The starting design was a 63-residue, three-helix minibinder set against a mostly helical patch of an SCP2 domain-containing protein from Pseudonocardiaceae.

Target: MAETVDINELGRSVDPKSLSDEELLSTLGTALRDGDPKDVDPSIFARLVKSASKQQLATVMSSDIRRPVLEAIFGRMSEFYSSKGAGGNRQVVHWHIKDGATVDSFKTVLHEGTCTVTHGTDEDPRTALTMPGTEFLKVATNNANPVTLFMMRKLKVEGDVGFATALQKMFQIPSA

Starting design: MTEEEKKEGKEFLRKVLKYYKENGYKVDEEIFKKMFKFIEEGDEEKIEEFDEEFSKHLKDIFN

The two are predicted to dock like this:
């Protein structure tokens, strides 16, 4: 039986690797599915992702909290967005978080200093990014460099490669 | 890394470098040269080890 723990308190005091799969999923589910994701300290979340094992991250991304985790991250994308780098034109980015046959797709629109995120992938994008869920968790928490992930064949970029690499300067993601 | 993977990695990194230079970012070409070298050698371990320094440089050029 998994016990539910406050994710911010747990992240300050407990090594994530010591958690069972049930404890990890219950803690994240309570915080991100049942609670308000904005109450999760982004630096604590980044620390948890940094310290978790590859298998723990894979367990999260193959579980029923995969979608809540992705929605929590994408839902906070506008919070980290810096209008400084976007220019004036409307830019469309597609994100495909793919693990085998499972694909969760999101669209980011950068326009007039704003960043909005929706489900699905209508409109032609300037660039499209595809990666496994575990790599996305690392990118979204500033624990992996997307350029390196592409060179190691863990990230696929379609369309405007230069623009895709410039995305990293447009989002001020808190570090662990 | 296969020869195809090395070729794709070098081409990608070349595009990244070109984009940053054309947009006026002050890149340290020696850091890029090191990454090119590790890709050419096919040494994924060195690429991973160098990633921290490479990532720090990329963050610095955006500021």
């Amino acid at each position: 039986m998994a016990e539910t723990v406050d994710i911010n308190e747990l992240g300050r005091s407990v090594d994530p690797k010591s958690l069972s799969d049930e404890e990890l999923l219950s803690t994240l589910g309570t915080a991100l599915r049942d609670g308000d994701p904005k109450d999760v300290d982004p630096s604590i979340f980044a620390r948890l992702v940094k310290s978790a094992s590859k298998q723990q991250l894979a367990t999260v991304m193959s579980s029923d909290i995969r979608r809540p985790v992705l929605e929590a991250i994408f839902g906070r994308m506008s919070e980290f967005y810096s209008s400084k780098g976007a220019g004036g034109n409307r830019q469309v980015v597609h994100w495909h978080i793919k693990d085998g046959a499972t694909v969760d797709s999101f669209k980011t629109v950068l326009h007039e200093g704003t960043c909005t995120v929706t489900h699905g992938t209508d409109e032609d994008p300037r660039t499209a990014l595809t990666m496994p869920g575990t790599e996305f968790l690392k990118v979204a928490t500033n624990n992996a460099n997307p350029v390196t992930l592409f060179m190691m064949r863990k990230l696929k970029v379609e369309g405007d490669v230069g623009f895709a690499t410039a995305l990293q300067k447009m989002f001020q993601i808190p570090s662990a | 890394m296969t020869e195809e993977e090395k070729k794709e990695g070098k081409e990608f990194l070349r595009k990244v470098l070109k984009y940053y230079k054309e947009n006026g970012y002050k890149v340290d070409e020696e850091i890029f040269k090191k990454m090119f070298k590790f890709i050419e050698e096919g040494d994924e371990e060195k690429i991973e080890e160098f990633d921290e320094e490479f990532s720090k440089h990329l963050k610095d050029i955006f500021n």

Residues numbered above 100 here are the target's, and the rest are the binder's. Helix 1 laid Phe12 in a largely hydrophobic patch around Phe150, helix 2 covered Met151, and helix 3 hydrogen-bonded to Asn145 and Thr148. All structures were predicted and each effect came from comparing modelled interfaces, so nothing was measured. The parent sequence means the best design at each point.

## Tyrosine 19 to phenylalanine

Tyr19, in helix 1, rested on Gly162 and Ala166. Removing its hydroxyl left the prediction about level, and tyrosine stayed. The mutant could not be placed reliably, so this only hinted that the hydroxyl was dispensable.

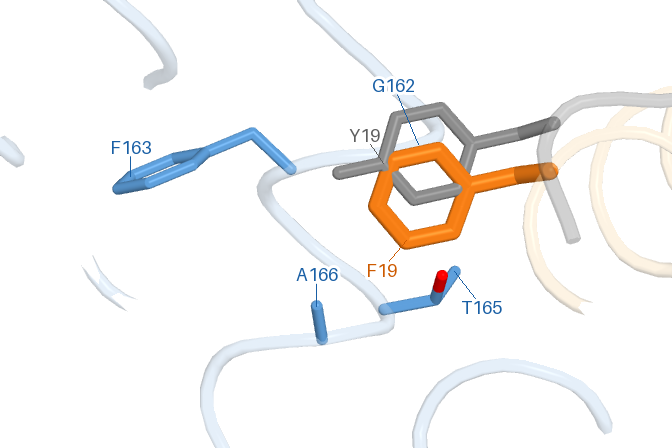
Tyrosine 19 (gray) to phenylalanine (orange), with target Gly162, Phe163, Thr165 and Ala166 in blue. Only one of the repeated predictions is pictured each time, with dashes for its possible hydrogen bonds; the text counts only contacts that most of the models share.

## Isoleucine 39 to phenylalanine

In helix 2, Ile39 lay against Met151. The mutant was expected to be a stronger binder and became the parent sequence. The binder shifted, with Phe39 reaching Phe150 as well as Met151 and Phe38 joining in at Met151, although Glu5 lost its salt bridge to Arg153. Broader hydrophobic cover may have helped in this background.

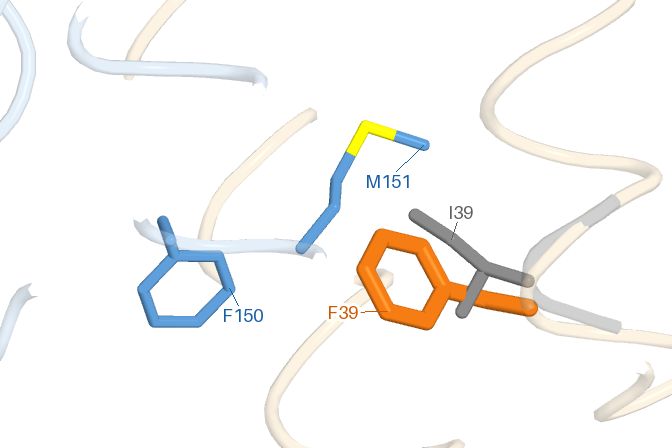
Isoleucine 39 to phenylalanine by target Phe150 and Met151, with the old binder overlaid on the new pose.

## Lysine 18 to glutamate

Lys18, in helix 1, had no lasting contact with the target. Reversing its charge made little predicted difference and was not kept. Glutamate also stayed clear, which probably explained the indifference.

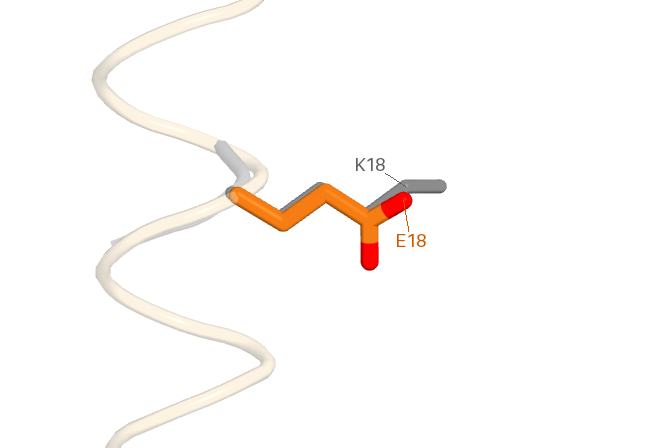
Lysine 18 to glutamate, with no target residue near enough to draw.

## Glycine 9 to lysine

Gly9, in helix 1, only grazed Phe150. Lysine came out far ahead in the prediction and was carried forward. It lay along Met151 and hydrogen-bonded to that residue's backbone, while Glu8 met Phe150 and the Glu5 salt bridge returned. These gains apparently outweighed placing a positive charge near Arg153. Replacing flexible glycine may also have steadied the helix.

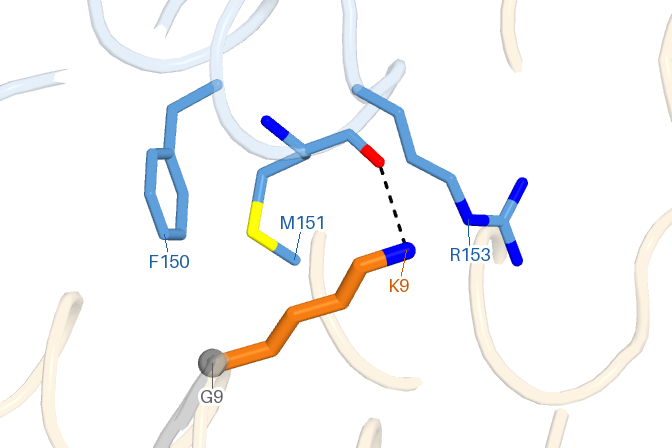
Glycine 9 to lysine, with target Phe150, Met151 and Arg153.

## Aspartate 51 to asparagine

From helix 3, Asp51 hydrogen-bonded to Asn145 and Thr148. The mutant was expected to be a much weaker binder. Asparagine touched Thr148 and Met152 without those bonds, suggesting that the site needed the charged carboxylate as an acceptor.

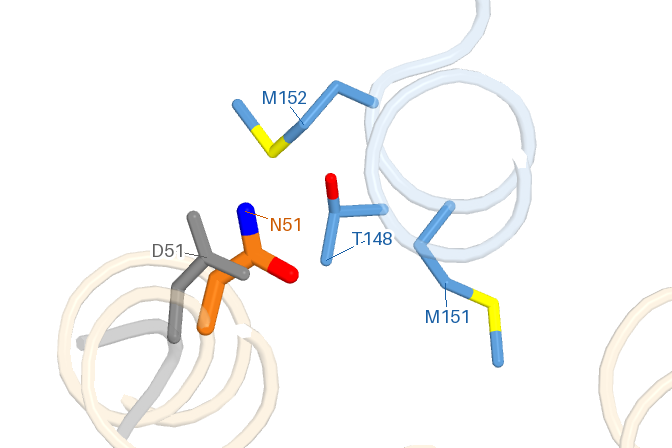
Aspartate 51 to asparagine, overlaid near target Thr148, Met151 and Met152.

## Phenylalanine 39 to valine

Phe39 now sat against Met151 and Met152. Valine came out roughly even in the prediction, so phenylalanine remained. The short side chain hardly reached Met151 and Met35 lost its contacts, but new packing by Phe12 and Val16 may have compensated.

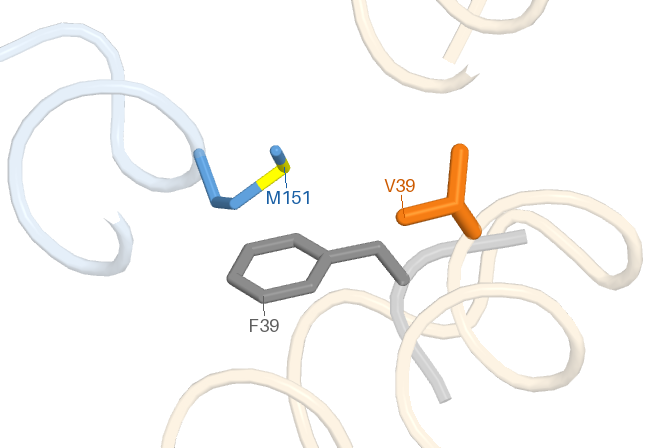
Phenylalanine 39 to valine, overlaid beside target Met151.

## Phenylalanine 39 to isoleucine

This change swapped the ring on Met151 and Met152 for the original residue. Predicted binding was essentially unchanged, and the parent sequence stood. Isoleucine touched Met151, and Glu44 gained a salt bridge to Arg153. The ring's earlier advantage may have faded once Lys9 also held Met151.

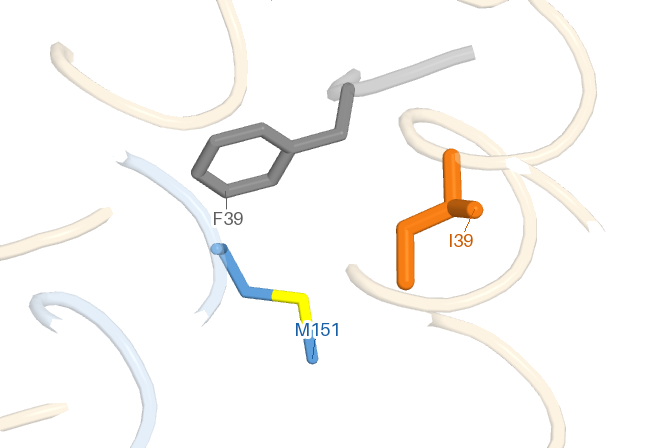
Phenylalanine 39 to isoleucine, overlaid beside target Met151.

## Tyrosine 25 to glutamine

Tyr25, in the loop after helix 1, leaned on Lys169. The prediction put this mutant far behind. Glutamine only brushed Lys169, and Lys9 lost its bond to Met151. A flat ring probably supported the hydrocarbon stretch of Lys169 better than a flexible amide could.

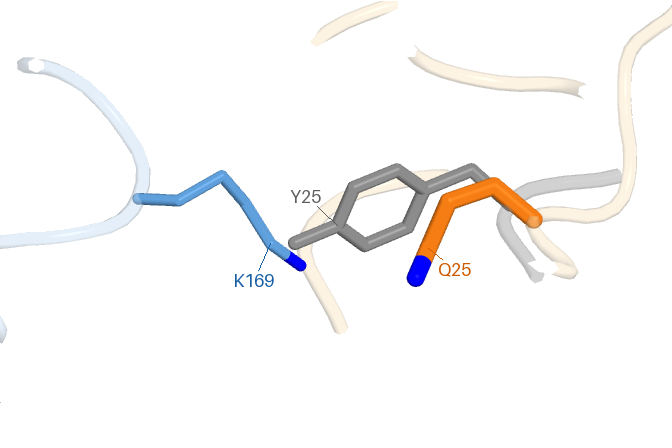
Tyrosine 25 to glutamine, overlaid next to target Lys169.

## Leucine 58 to asparagine

Leu58, in helix 3, contacted Asn145. With asparagine, a much weaker binder was expected. It made only glancing contact with Asn145 and Lys169, and Asp51 and Ser55 stopped hydrogen-bonding to Asn145. Leucine's nonpolar bulk may have held that network in place.

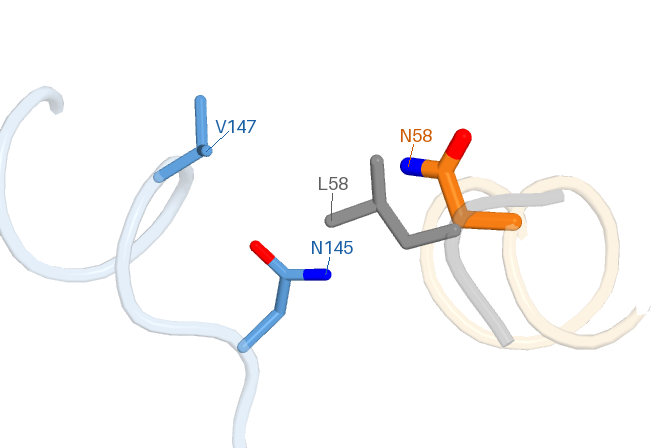
Leucine 58 to asparagine, with target Asn145 and Val147.

## Phenylalanine 12 to tyrosine

Phe12 nestled among Val147, Phe150, Val161 and Thr165. Tyrosine came out behind in the prediction. It kept the hydrophobic partners but lost Thr165, to which Tyr20 also stopped hydrogen-bonding. The added hydroxyl was probably hard to accommodate in such a nonpolar site.

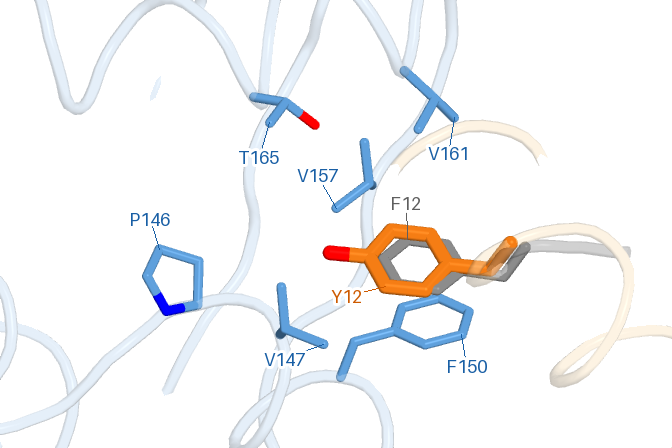
Phenylalanine 12 to tyrosine, among target Val147, Phe150, Val161 and Thr165.

## Phenylalanine 12 to glutamine

Here an amide replaced the ring in the same hydrophobic patch. The mutant was expected to be a far weaker binder. No dependable arrangement emerged, so the likely cause, lost hydrophobic burial, could not be checked against contacts.

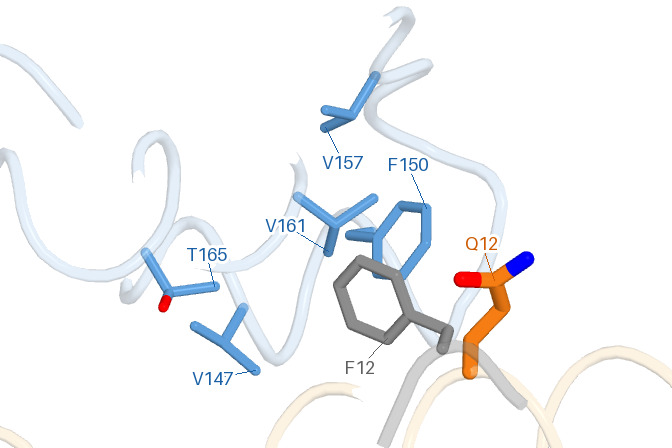
Phenylalanine 12 to glutamine, among target Val147, Phe150, Val161 and Thr165.

## Tyrosine 20 to glutamine

Tyr20, in helix 1, hydrogen-bonded to the side chain and backbone of Thr165. Glutamine fell far behind in the prediction, and the binder's placement was uncertain. Although it can form hydrogen bonds, glutamine may have lacked tyrosine's reach and rigidity.

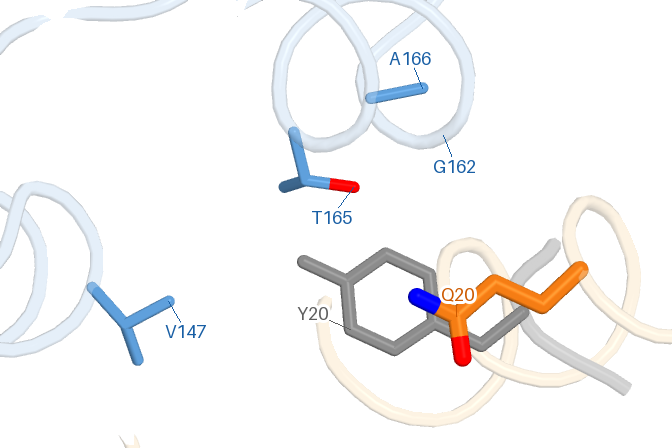
Tyrosine 20 to glutamine, with target Val147, Gly162, Thr165 and Ala166.

## Phenylalanine 12 to methionine

The ring spanning Val147, Phe150, Val161 and Thr165 was exchanged for a flexible nonpolar chain. This mutant came out far behind in the prediction. Methionine retained only Phe150, suggesting that the patch needed a ring's breadth as well as hydrophobicity.

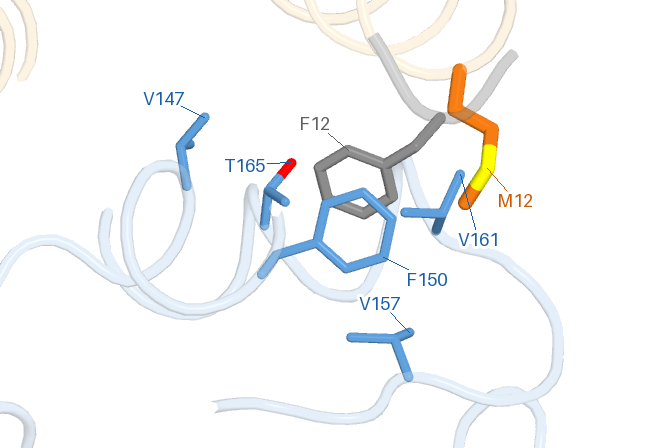
Phenylalanine 12 to methionine, among target Val147, Phe150, Val161 and Thr165.

## Tyrosine 19 to serine

In the parent sequence, Tyr19 covered Gly162, Phe163 and Ala166. Serine was expected to give a much weaker binder. It held no stable contact, the binder moved, and Lys9 lost its bond to Met151. Serine was probably too small to cover the surface that Gly162 left open.

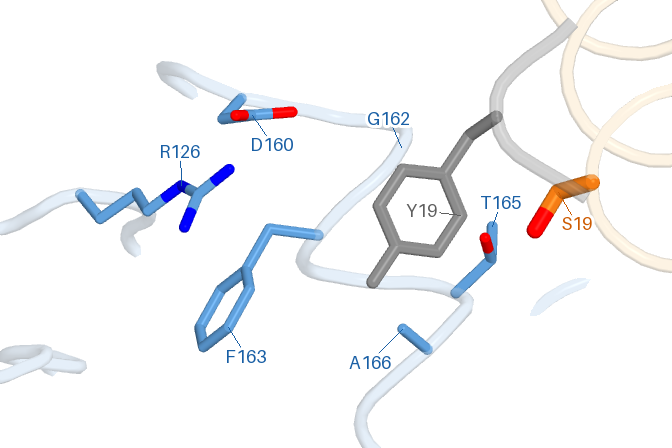
Tyrosine 19 to serine, facing target Gly162, Phe163 and Ala166.

## Tyrosine 19 to tryptophan

This change enlarged the ring lying over Gly162, Phe163 and Ala166. In the prediction it landed far behind. Tryptophan kept Gly162 and Ala166 but missed Phe163, and Tyr20 lost its bond to the Thr165 backbone. The site seemed sized for a single ring.

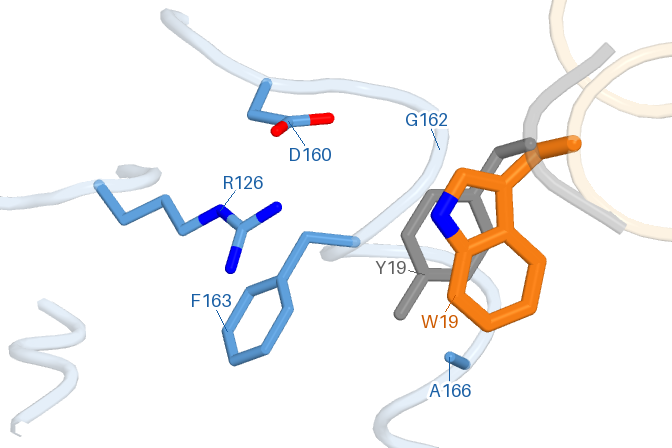
Tyrosine 19 to tryptophan, facing target Gly162, Phe163 and Ala166.

## Valine 16 to tryptophan

Val16, in helix 1, lightly touched Val147, Val161, Gly162 and Thr165. The mutant was expected to be a far weaker binder and could not be positioned with confidence. Valine's light contacts probably did not mean there was room for a bulky indole.

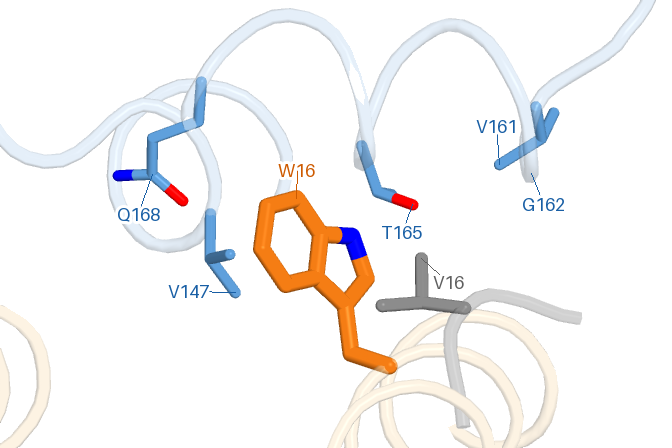
Valine 16 to tryptophan, with target Val147, Val161, Gly162 and Thr165.

## Aspartate 51 to tyrosine

An aromatic ring replaced the carboxylate bonded to Asn145 and Thr148. The prediction placed it far behind. Like asparagine, tyrosine rested on Thr148 and Met152 without the hydrogen bonds, so packing appeared to be no substitute for them.

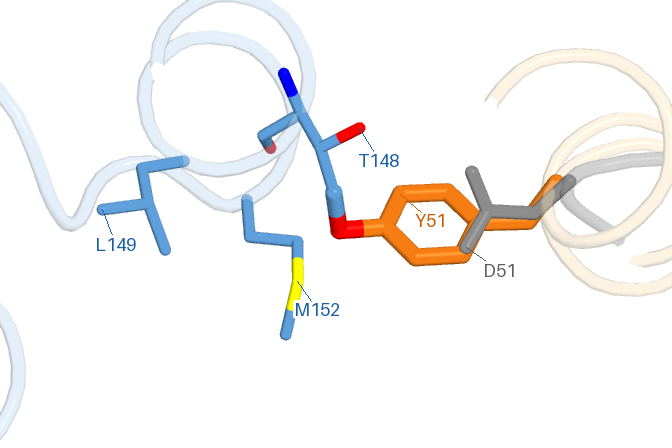
Aspartate 51 to tyrosine, overlaid near target Thr148, Leu149 and Met152.

## Phenylalanine 36 to methionine

Phe36, in helix 2, just skimmed Met151. Methionine came out ahead in the prediction and entered the parent sequence. Its contact was equally faint, but Lys9 no longer sat close to Arg153. Reduced repulsion may have helped, though the contacts of Met36 itself did not explain the gain.

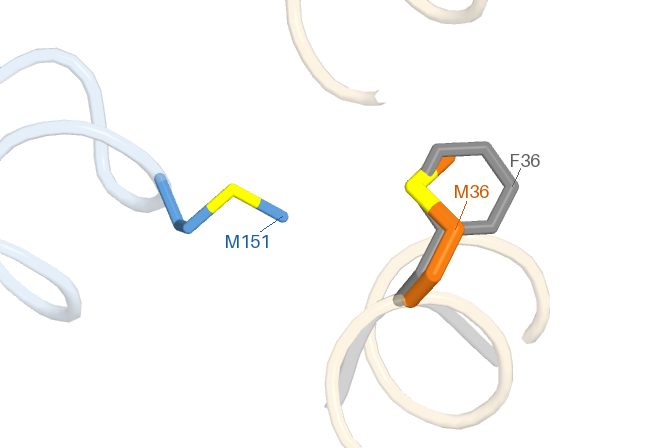
Phenylalanine 36 to methionine, beside target Met151.

## Leucine 58 to tyrosine

Leu58 still rested against Asn145. The mutant was expected to be a weaker binder and was dropped. Yet tyrosine touched Asn145, Pro146 and Val147 and hydrogen-bonded to Gln168 and the Thr165 backbone. These added contacts left the loss unexplained, although Lys9 moving back toward Arg153 may have contributed.

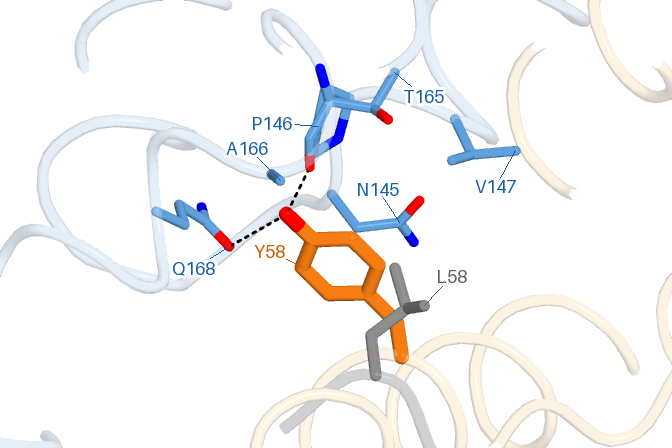
Leucine 58 to tyrosine, with target Asn145, Pro146, Val147, Thr165 and Gln168.

## The resulting design and what the target favored

The best design carried glycine 9 to lysine, phenylalanine 36 to methionine and isoleucine 39 to phenylalanine. It had a confidently modelled interface and was expected to be a much stronger binder than the start.

Final design: MTEEEKKEKKEFLRKVLKYYKENGYKVDEEIFKKMMKFFEEGDEEKIEEFDEEFSKHLKDIFN

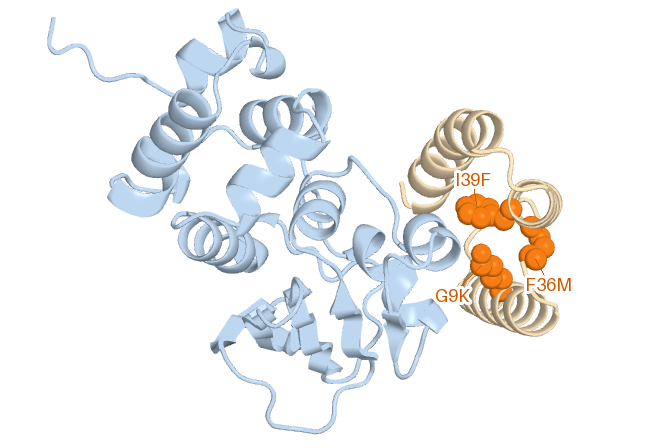
The final complex, with the target pale blue, the binder pale orange and the changed side chains as orange spheres.

The predictions favored a closely fitted aromatic set: phenylalanine at binder position 12 in the hydrophobic patch, a single ring at 19 over Gly162, tyrosine at 20 bonding to Thr165, and tyrosine at 25 against Lys169. Around it, they preferred lysine at 9 to reach the Met151 backbone, aspartate at 51 for Asn145 and Thr148, leucine at 58 and methionine at 36. With Lys9 present, position 39 accepted phenylalanine, isoleucine or valine, while position 18 had tolerated either charge.

They argued against polar or flexible replacements at 12, glutamine at 20 or 25, serine at 19, tryptophan at 16 or 19, asparagine or tyrosine at 58, and giving up the carboxylate at 51.